Mutating a helical minibinder against SlmA

The target was the bacterial nucleoid occlusion factor SlmA: MRAKYLPAEQRRAEAVEAVVELAAHANPETITTTEVAAHMRMTQGALFKHFPNKEALWLGTMEWVADRLLARIDRLAGAQAEPMAALEAMFLGHIDFIAEHPGVPRMIFGQLQRNSDTAAKRMARVLLENYATRLHRILSAGVAEGALSRELDIEAAATLYLGMIQGLVVQLLLHGDVTRMRADALRVFVIYRTGVLGGANPPTGNADDCNEVTP

The starting design was a minibinder of 93 residues: SPREASVRASIQRSREKIKKLNKEIREYRQKVKEAGGDEAAKIEYREVIEVLRLNRRNTFNGIIEYKREDLGLDAGEEKQELAEDEAEDALYE

Computed backbone of the complex, before any changes:
Amino acid sequence: MRAKYLPAEQRRAEAVEAVVELAAHANPETITTTEVAAHMRMTQGALFKHFPNKEALWLGTMEWVADRLLARIDRLAGAQAEPMAALEAMFLGHIDFIAEHPGVPRMIFGQLQRNSDTAAKRMARVLLENYATRLHRILSAGVAEGALSRELDIEAAATLYLGMIQGLVVQLLLHGDVTRMRADALRVFVIYRTGVLGGANPPTGNADDCNEVTP
Amino acid sequence: SPREASVRASIQRSREKIKKLNKEIREYRQKVKEAGGDEAAKIEYREVIEVLRLNRRNTFNGIIEYKREDLGLDAGEEKQELAEDEAEDALYE
């Protein structure tokens, strides 16, 4: 065991992890810096050295989510030789991440609903953009290799993929049932797979110029 | 070649995004300077700059990946440009 130890960096990471844990059981908007400090058994003053306001703590949690989620899906997609297998591994891995960290979707939706364009909201948007870029790359490769339908609307396919995850998250928040979310994810992906495969041998050539940002 | 053209178009859009991000970074640096004694506003603007810098780094890394993995090209120019941008950031500490 080798710990590359920077006390301030480790304390910062511990604070973010405390927020993620607390958000699994409470509305993130109600989590106080007092609760976070108490959870970590540190003073509010020590916590404020790392996070000078609550917004900085939210930004840190969004950075934590982005780093861990993107690393996970990159690892899972990179282990797959086939574009469809990569898409499926990413999808199910994303669902597993949510099941392991049920506070994460609460925090993301909370940030996206804010009216002001805060740093934490911008970070959540960056996560979505980086995720969408990965989807576009895999989908484009799949079309070019003939593994996916030549007529596939890549922008719509990426939008639908993210929309399915978002819809499953909403149902998780409504029902509180992680087992159901995992089961439904499998069923929903079967439908997606059929849709992006097409099934017919379409003509060659793809004149689609879809490379737009999704909502 | 259609896939190659699509990748090159994605690289071009990423280069325009980097220009926009660098413009926004400069705008927020000016906001920090203009905030005077408003320490809460300065903290908020610096947090936005942090996210913009991360987005820029990720965008450069995306170009590097496209060039190396999809086009078989060296990406040393992009690595150098990123390092120069980050060195410039350090001047505003």
């Amino acid at each position: 065991m080798r710990a590359k130890y920077l006390p301030a960096e480790q304390r910062r990471a511990e604070a973010v992890e405390a927020v993620v844990e607390l958000a699994a059981h409470a509305n993130p908007e109600t989590i106080t810096t007092t609760e976070v400090a108490a959870h970590m058994r540190m003073t509010q003053g020590a916590l404020f050295k790392h996070f000078p306001n609550k917004e900085a703590l939210w930004l840190g949690t969004m950075e934590w989510v982005a780093d861990r989620l993107l690393a996970r899906i990159d690892r899972l997609a990179g282990a797959q030789a086939e574009p469809m297998a990569a898409l499926e591994a990413m999808f199910l891995g994303h669902i597993d991440f949510i099941a392991e960290h049920p506070g994460v979707p609460r925090m993301i939706f909370g940030q996206l609903q804010r009216n002001s364009d805060t740093a934490a909201k911008r970070m959540a948007r960056v996560l979505l953009e980086n995720y969408a870029t990965r989807l576009h790359r895999i989908l484009s490769a799949g079309v070019a290799e003939g593994a996916l339908s030549r007529e596939l609307d890549i922008e719509a396919a990426a939008t639908l993929y993210l929309g399915m995850i978002q819809g499953l998250v909403v149902q998780l928040l409504l029902h509180g049932d992680v087992t159901r979310m995992r089961a439904d994810a499998l069923r929903v992906f079967v439908i997606y797979r059929t849709g992006v495969l097409g099934g017919a041998n379409p003509p060659t050539g793809n004149a689609d110029d879809c490379n737009e940002v999704t909502p | 070649s259609p896939r190659e053209a699509s990748v090159r178009a994605s690289i071009q859009r990423s280069r325009e995004k980097i220009k926009k991000l660098n413009k926004e970074i400069r705008e927020y640096r000016q906001k920090v300077k203009e905030a005077g004694g408003d320490e809460a506003a300065k903290i908020e603007y610096r947090e936005v700059i942090e996210v913009l810098r991360l987005n820029r780094r990720n965008t450069f890394n995306g170009i590097i990946e496209y060039k190396r993995e999809d086009l078989g090209l060296d990406a040393g120019e992009e690595k150098q440009e990123l390092a120069e941008d980050e060195a410039e950031d350090a001047l505003y500490e």

The site lay across several SlmA helices. It combined a nonpolar patch, including Leu59, Ala119, Met123 and Val126, with charged residues such as Glu63, Asp67, Arg122 and Arg137. The binder laid its second helix along this surface, and its first helix added further contacts. Nothing was tested in the lab, so all structures and binding effects here are a model's predictions. Each step mutated the current lead, meaning the best design up to that point.

The first step was Ile43Gln/Glu47Ile, and with it the modelled complex seemed far more loosely bound. In the binder's second helix, Ile43 had rested on the target's Pro52, and Glu47 on its Ala56 and Leu59. The variant could not be placed reliably on SlmA, so there were no new contacts to inspect, and neither mutation could be blamed alone.

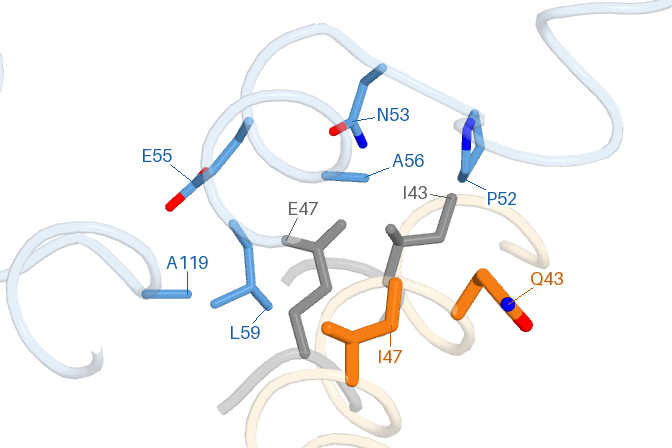
Ile43Gln/Glu47Ile, with old side chains in gray, new ones in orange, and target residues including Pro52, Ala56 and Leu59 in blue. Each close-up shows one of several predicted models, with close polar atoms joined by dashes; some don't hold up in repeat predictions, and the text doesn't count them.

According to the model, Lys17Glu/Tyr66Arg probably impaired recognition of the target severely. Binder Lys17 had formed a salt bridge with SlmA's Glu129, while binder Tyr66 had leaned on SlmA's Arg137. Each mutation would bring like charges together, a plausible cause, although no dependable structure emerged to show it.

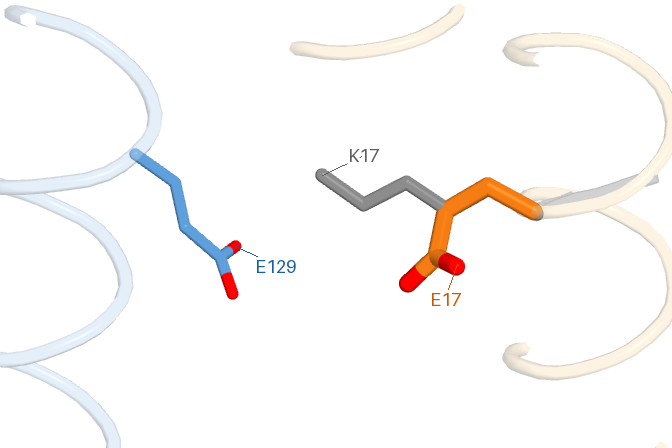
Lys17Glu beside target Glu129, with the variant overlaid on the earlier design's pose.

For Arg13Gln/Tyr28Gln, the predicted interface was much worse than that of the current lead. Both positions sit in the binder's first helix, where Arg13 had made no consistent target contact and Tyr28 had only grazed SlmA's Arg122. The model could not settle on a binding position for the variant, a result those sparse contacts did not explain.

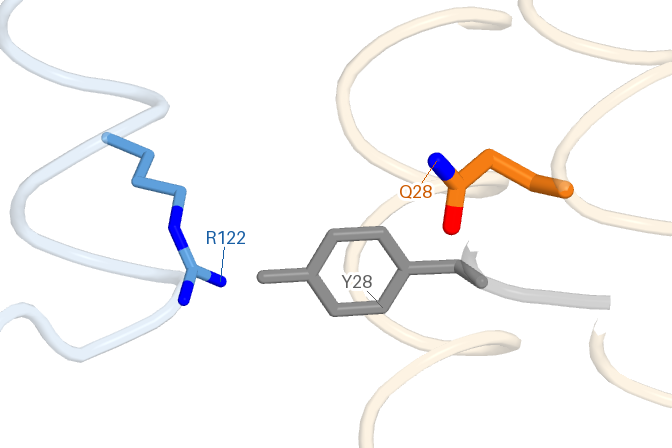
Tyr28Gln shown with target Arg122.

Val48Glu made predicted binding weaker. The valine, in the second helix, had packed against the target's Ala119 and Arg122. Glutamate formed a salt bridge with that arginine but gave up the alanine, and the bridges from binder Lys17 and Glu24 to target Glu129 and Arg122 disappeared. The new charge pair apparently did not repay what was lost, and the starting design remained the current lead.

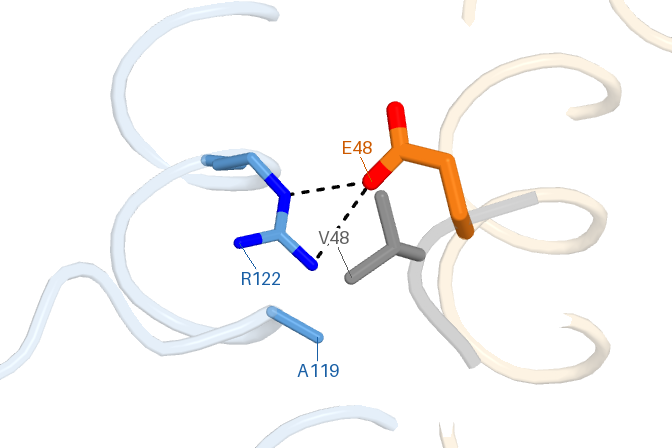
Val48Glu next to target Ala119 and Arg122.

Next came Glu65Ser, which improved computed binding. Late in the second helix, the glutamate had been paired with SlmA's Arg137, whereas the serine lay against SlmA's Asp74 and the binder shifted. Binder Leu54 gained contacts with target Glu63 and Ala66, and binder Glu47 traded target Ala56 for Ala119. The salt bridges from binder Lys17 and Glu24 were lost here too, so they seemed dispensable. A small, neutral side chain may have let the helix settle near an aspartate that glutamate would repel. This variant became the current lead.

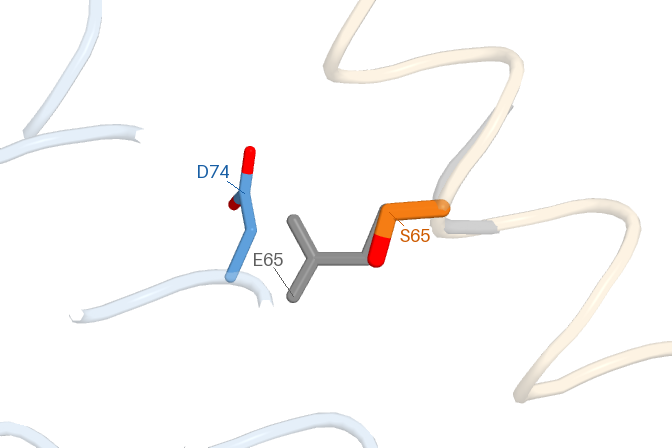
Glu65Ser near target Asp74, with the old binder overlaid on the new pose.

Judged against that lead, the Glu47Asp variant had a far looser predicted hold on the target. The glutamate had lain against SlmA's Leu59 and Ala119, and with aspartate there was no trustworthy placement. Aspartate keeps the charge but is one methylene shorter, which suggests that reach and packing mattered here.

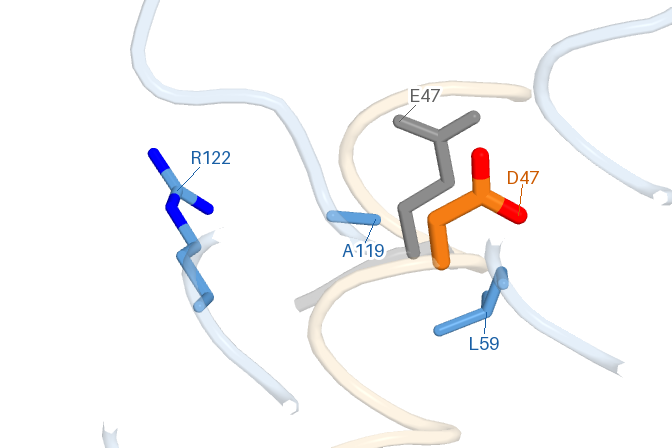
Glu47Asp among target Leu59, Ala119 and Arg122.

With Lys17Glu, this time alone, the modelled complex seemed much less tightly bound. In the current lead the lysine only brushed the target's Glu129 and Asn130, yet reversing its charge left the binder's position uncertain. Repulsion from SlmA's Glu129 is a reasonable guess, since charges act on each other without needing close contact.

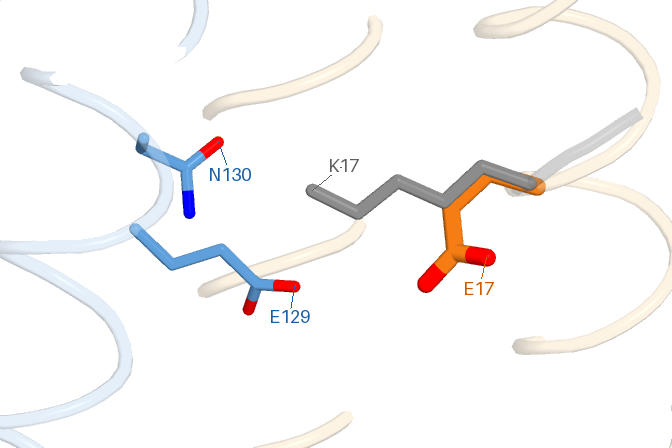
Lys17Glu with target Glu129 and Asn130, the variant superimposed on the earlier design's pose.

Per the model, Leu54Arg/Asp70Gln probably did great harm to recognition of SlmA. Binder Leu54 had nestled against target Glu63, Ala66 and Met123, and binder Asp70 had formed a salt bridge with target Arg137. No convincing complex was found. Putting a charge into a packed spot or removing the bridge could each have been responsible.

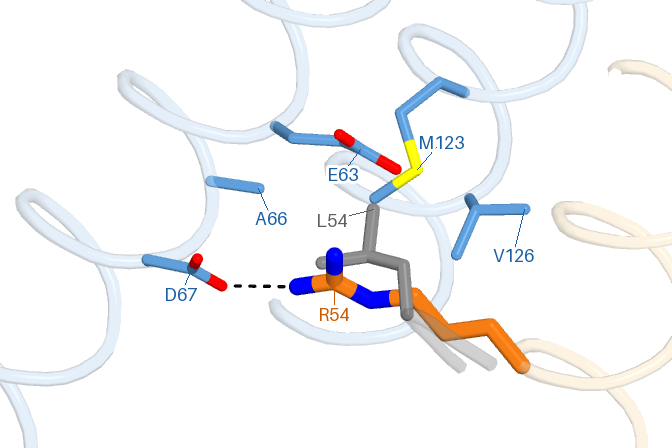
Leu54Arg with target Glu63, Ala66, Asp67, Met123 and Val126.

The computed interface for Arg3Pro/Leu54Met ranked far below the current lead's. Binder Arg3, at the start of the first helix, had been paired with SlmA's Glu145. Proline cannot make that salt bridge, and methionine, though nonpolar, is more flexible than leucine and differently shaped. With two mutations and no reliable structure, the cause stayed open.

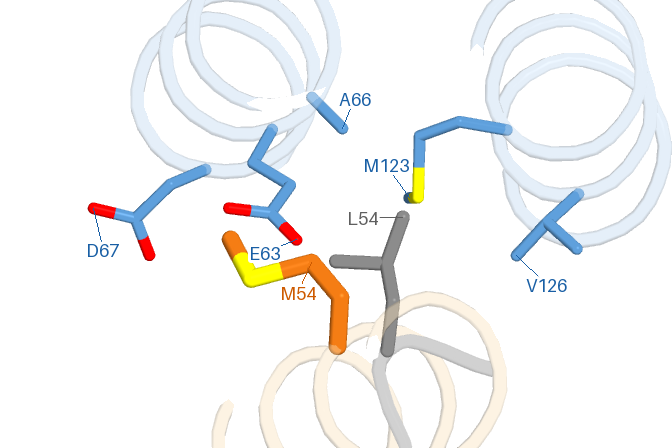
Leu54Met facing target Glu63, Ala66, Met123 and Val126.

Glu50Trp made predicted binding much stronger. The glutamate, in the second helix, had touched SlmA's Leu59, and in the starting design it had sat close to the like charge of SlmA's Glu63. Tryptophan spread over target Leu59, Gly60, Glu63 and Met123 and made a hydrogen bond to that glutamate. Nearby, binder Val51 gained a contact with target Ala119, and binder Asn58 a hydrogen bond to target Asp67. Either the added ring or the removed charge could have accounted for the gain. The mutation joined Glu65Ser in the current lead.

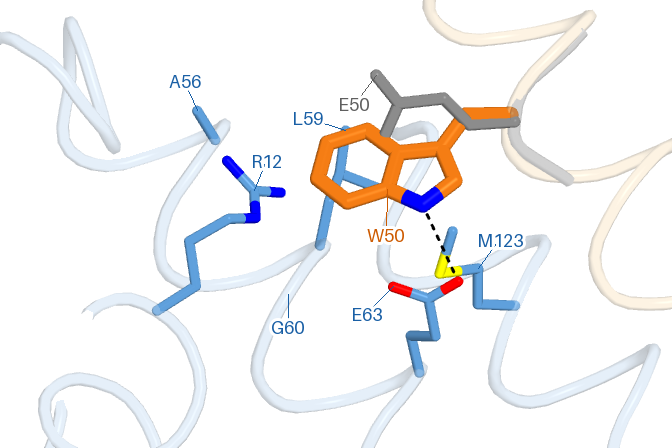
Glu50Trp with target Leu59, Gly60, Glu63 and Met123.

Compared with this lead, the Thr59Tyr variant was expected to grip the target far more loosely. The threonine, in the second helix, had made only glancing contact with SlmA's Asn130. Tyrosine reached SlmA's Glu129 with a hydrogen bond, but the binder moved. Its Glu24 and Tyr28 engaged target Arg122, while its Pro2, Arg3 and Glu47 lost their packing on target Ala144, Glu145 and Ala119, respectively. The ring may have been too bulky for the previous arrangement.

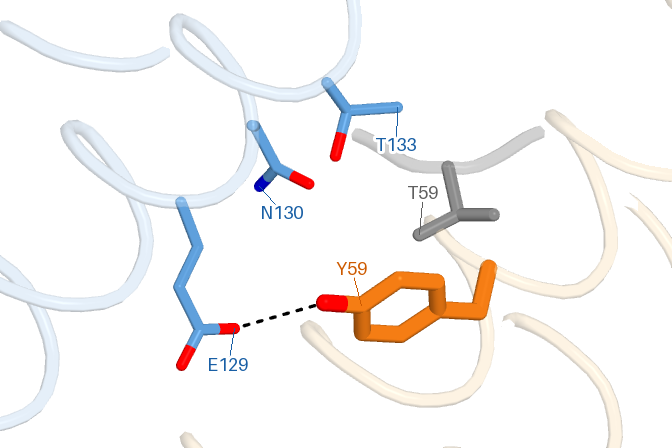
Thr59Tyr near target Glu129, Asn130 and Thr133.

With Trp50Leu, the predicted complex seemed about as tightly bound as before. Leucine only skimmed the target's Leu59 and Met123 and had no hydrogen bond to its Glu63. Giving up so much contact at no clear cost suggested that the earlier gain came mostly from removing the glutamate. The current lead kept its tryptophan.

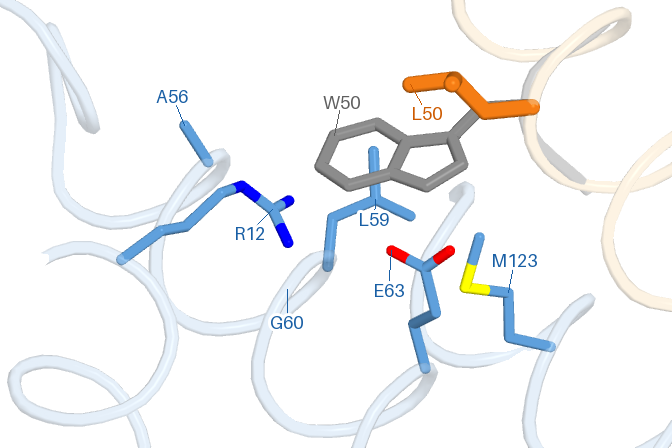
Trp50Leu alongside target Leu59, Gly60, Glu63 and Met123.

The model indicated that Leu54Lys probably weakened recognition sharply. The leucine had fitted against SlmA's Glu63, Ala66, Met123 and Val126. Lysine kept the methionine contact and formed salt bridges with SlmA's Glu63 and Asp67, but it lost the alanine and valine, and the binder shifted. Even the return of the bridges from binder Lys17 and Glu24 did not compensate. This position seemed to need nonpolar packing more than charge pairing, consistent with the earlier variant carrying arginine there.

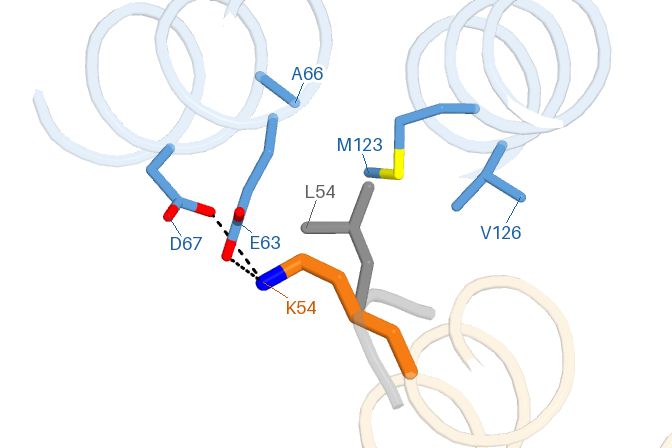
Leu54Lys amid target Glu63, Ala66, Asp67, Met123 and Val126.

Tyr66Thr/Glu69Asp made computed binding stronger. Toward the end of the second helix, threonine kept the tyrosine's packing against SlmA's Arg137 and added a hydrogen bond to it. Aspartate rested on SlmA's Gly78, as glutamate had. The hydrogen bond is a tempting explanation, but neither mutation was tried alone. Both were carried into the current lead.

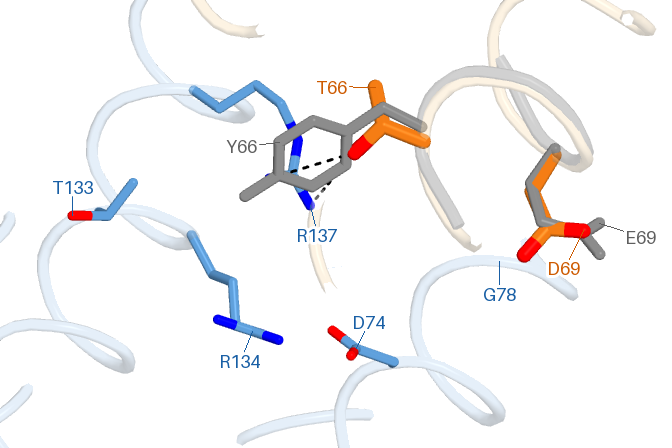
Tyr66Thr/Glu69Asp with target Asp74, Gly78, Arg134 and Arg137.

Val48Leu, the next step, left predicted binding about where it was. Valine by now had little contact with the target's Arg122, and the longer leucine packed against it to no evident benefit. The position appeared to accept either nonpolar side chain, whereas glutamate had fared worse in the starting design. Valine stayed.

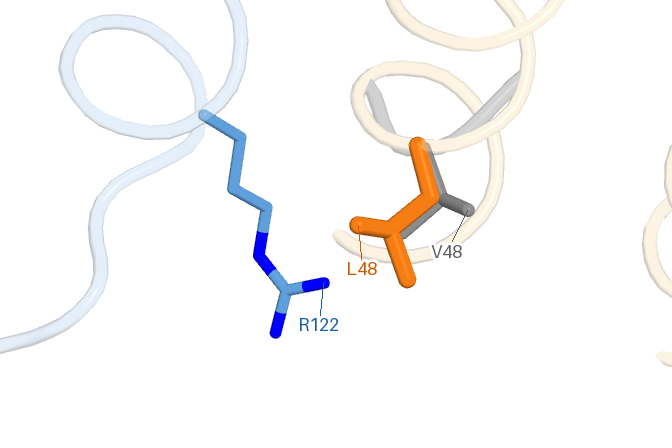
Val48Leu beside target Arg122.

Set against the current lead, the Trp50Ala variant's modelled hold was neither clearly firmer nor looser. Alanine scarcely reached SlmA's Leu59, Glu63 and Met123. Binder Glu47 also lost its contact with target Leu59, and binder Arg57 its salt bridge to target Glu63. That tryptophan, leucine and alanine fared alike supported the inference that what counted was the absence of a negative charge. The current lead was unchanged.

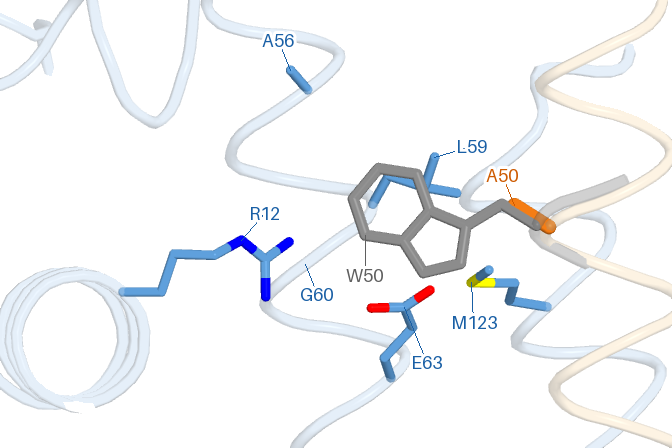
Trp50Ala shown with target Leu59, Gly60, Glu63 and Met123.

The best design overall carried Glu50Trp/Glu65Ser/Tyr66Thr/Glu69Asp. It was predicted to bind far better than the start, with a confidently modelled interface, and had this sequence: SPREASVRASIQRSREKIKKLNKEIREYRQKVKEAGGDEAAKIEYREVIWVLRLNRRNTFNGIISTKRDDLGLDAGEEKQELAEDEAEDALYE

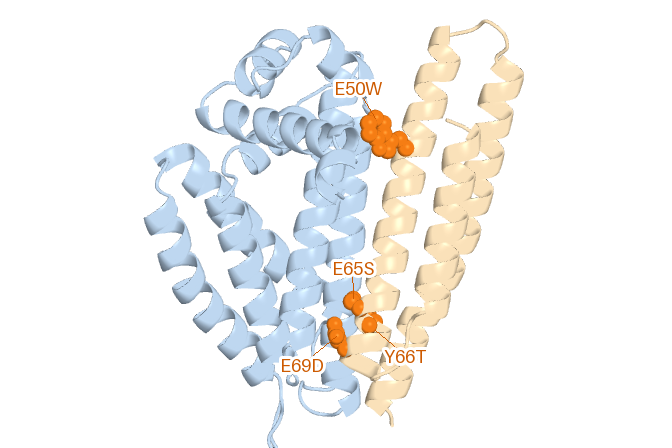
The whole final complex, with SlmA in pale blue, the binder in pale orange and the side chains that differ from the start as orange spheres.

Against SlmA, the predictions favor a helix with a nonpolar center, where binder Val51 and Leu54 cover the target's Ala119, Met123 and Val126. Leucine was the preferred residue at binder position 54, and the longer glutamate outperformed aspartate at 47. Position 50, near the target's Glu63, favors an uncharged side chain, with size seeming to matter little. Farther along the binder, the predictions favor a small, neutral serine at 65, and Thr66 together with Asp69.

Polar contacts surrounded that center in the final model, though most were not probed individually. Binder Arg57 paired with target Glu63 and Asp67, binder Asn55 and Thr59 hydrogen bonded to target Asn130, binder Thr66 and Asp70 held target Arg137, and binder Arg3 reached target Glu145. The predictions argue against glutamate at binder positions 17, 48 and 50, a positive charge at 54 and a bulky ring at 59. They also caution against trading packing for salt bridges, since both variants whose new side chain made that trade were predicted to bind less well.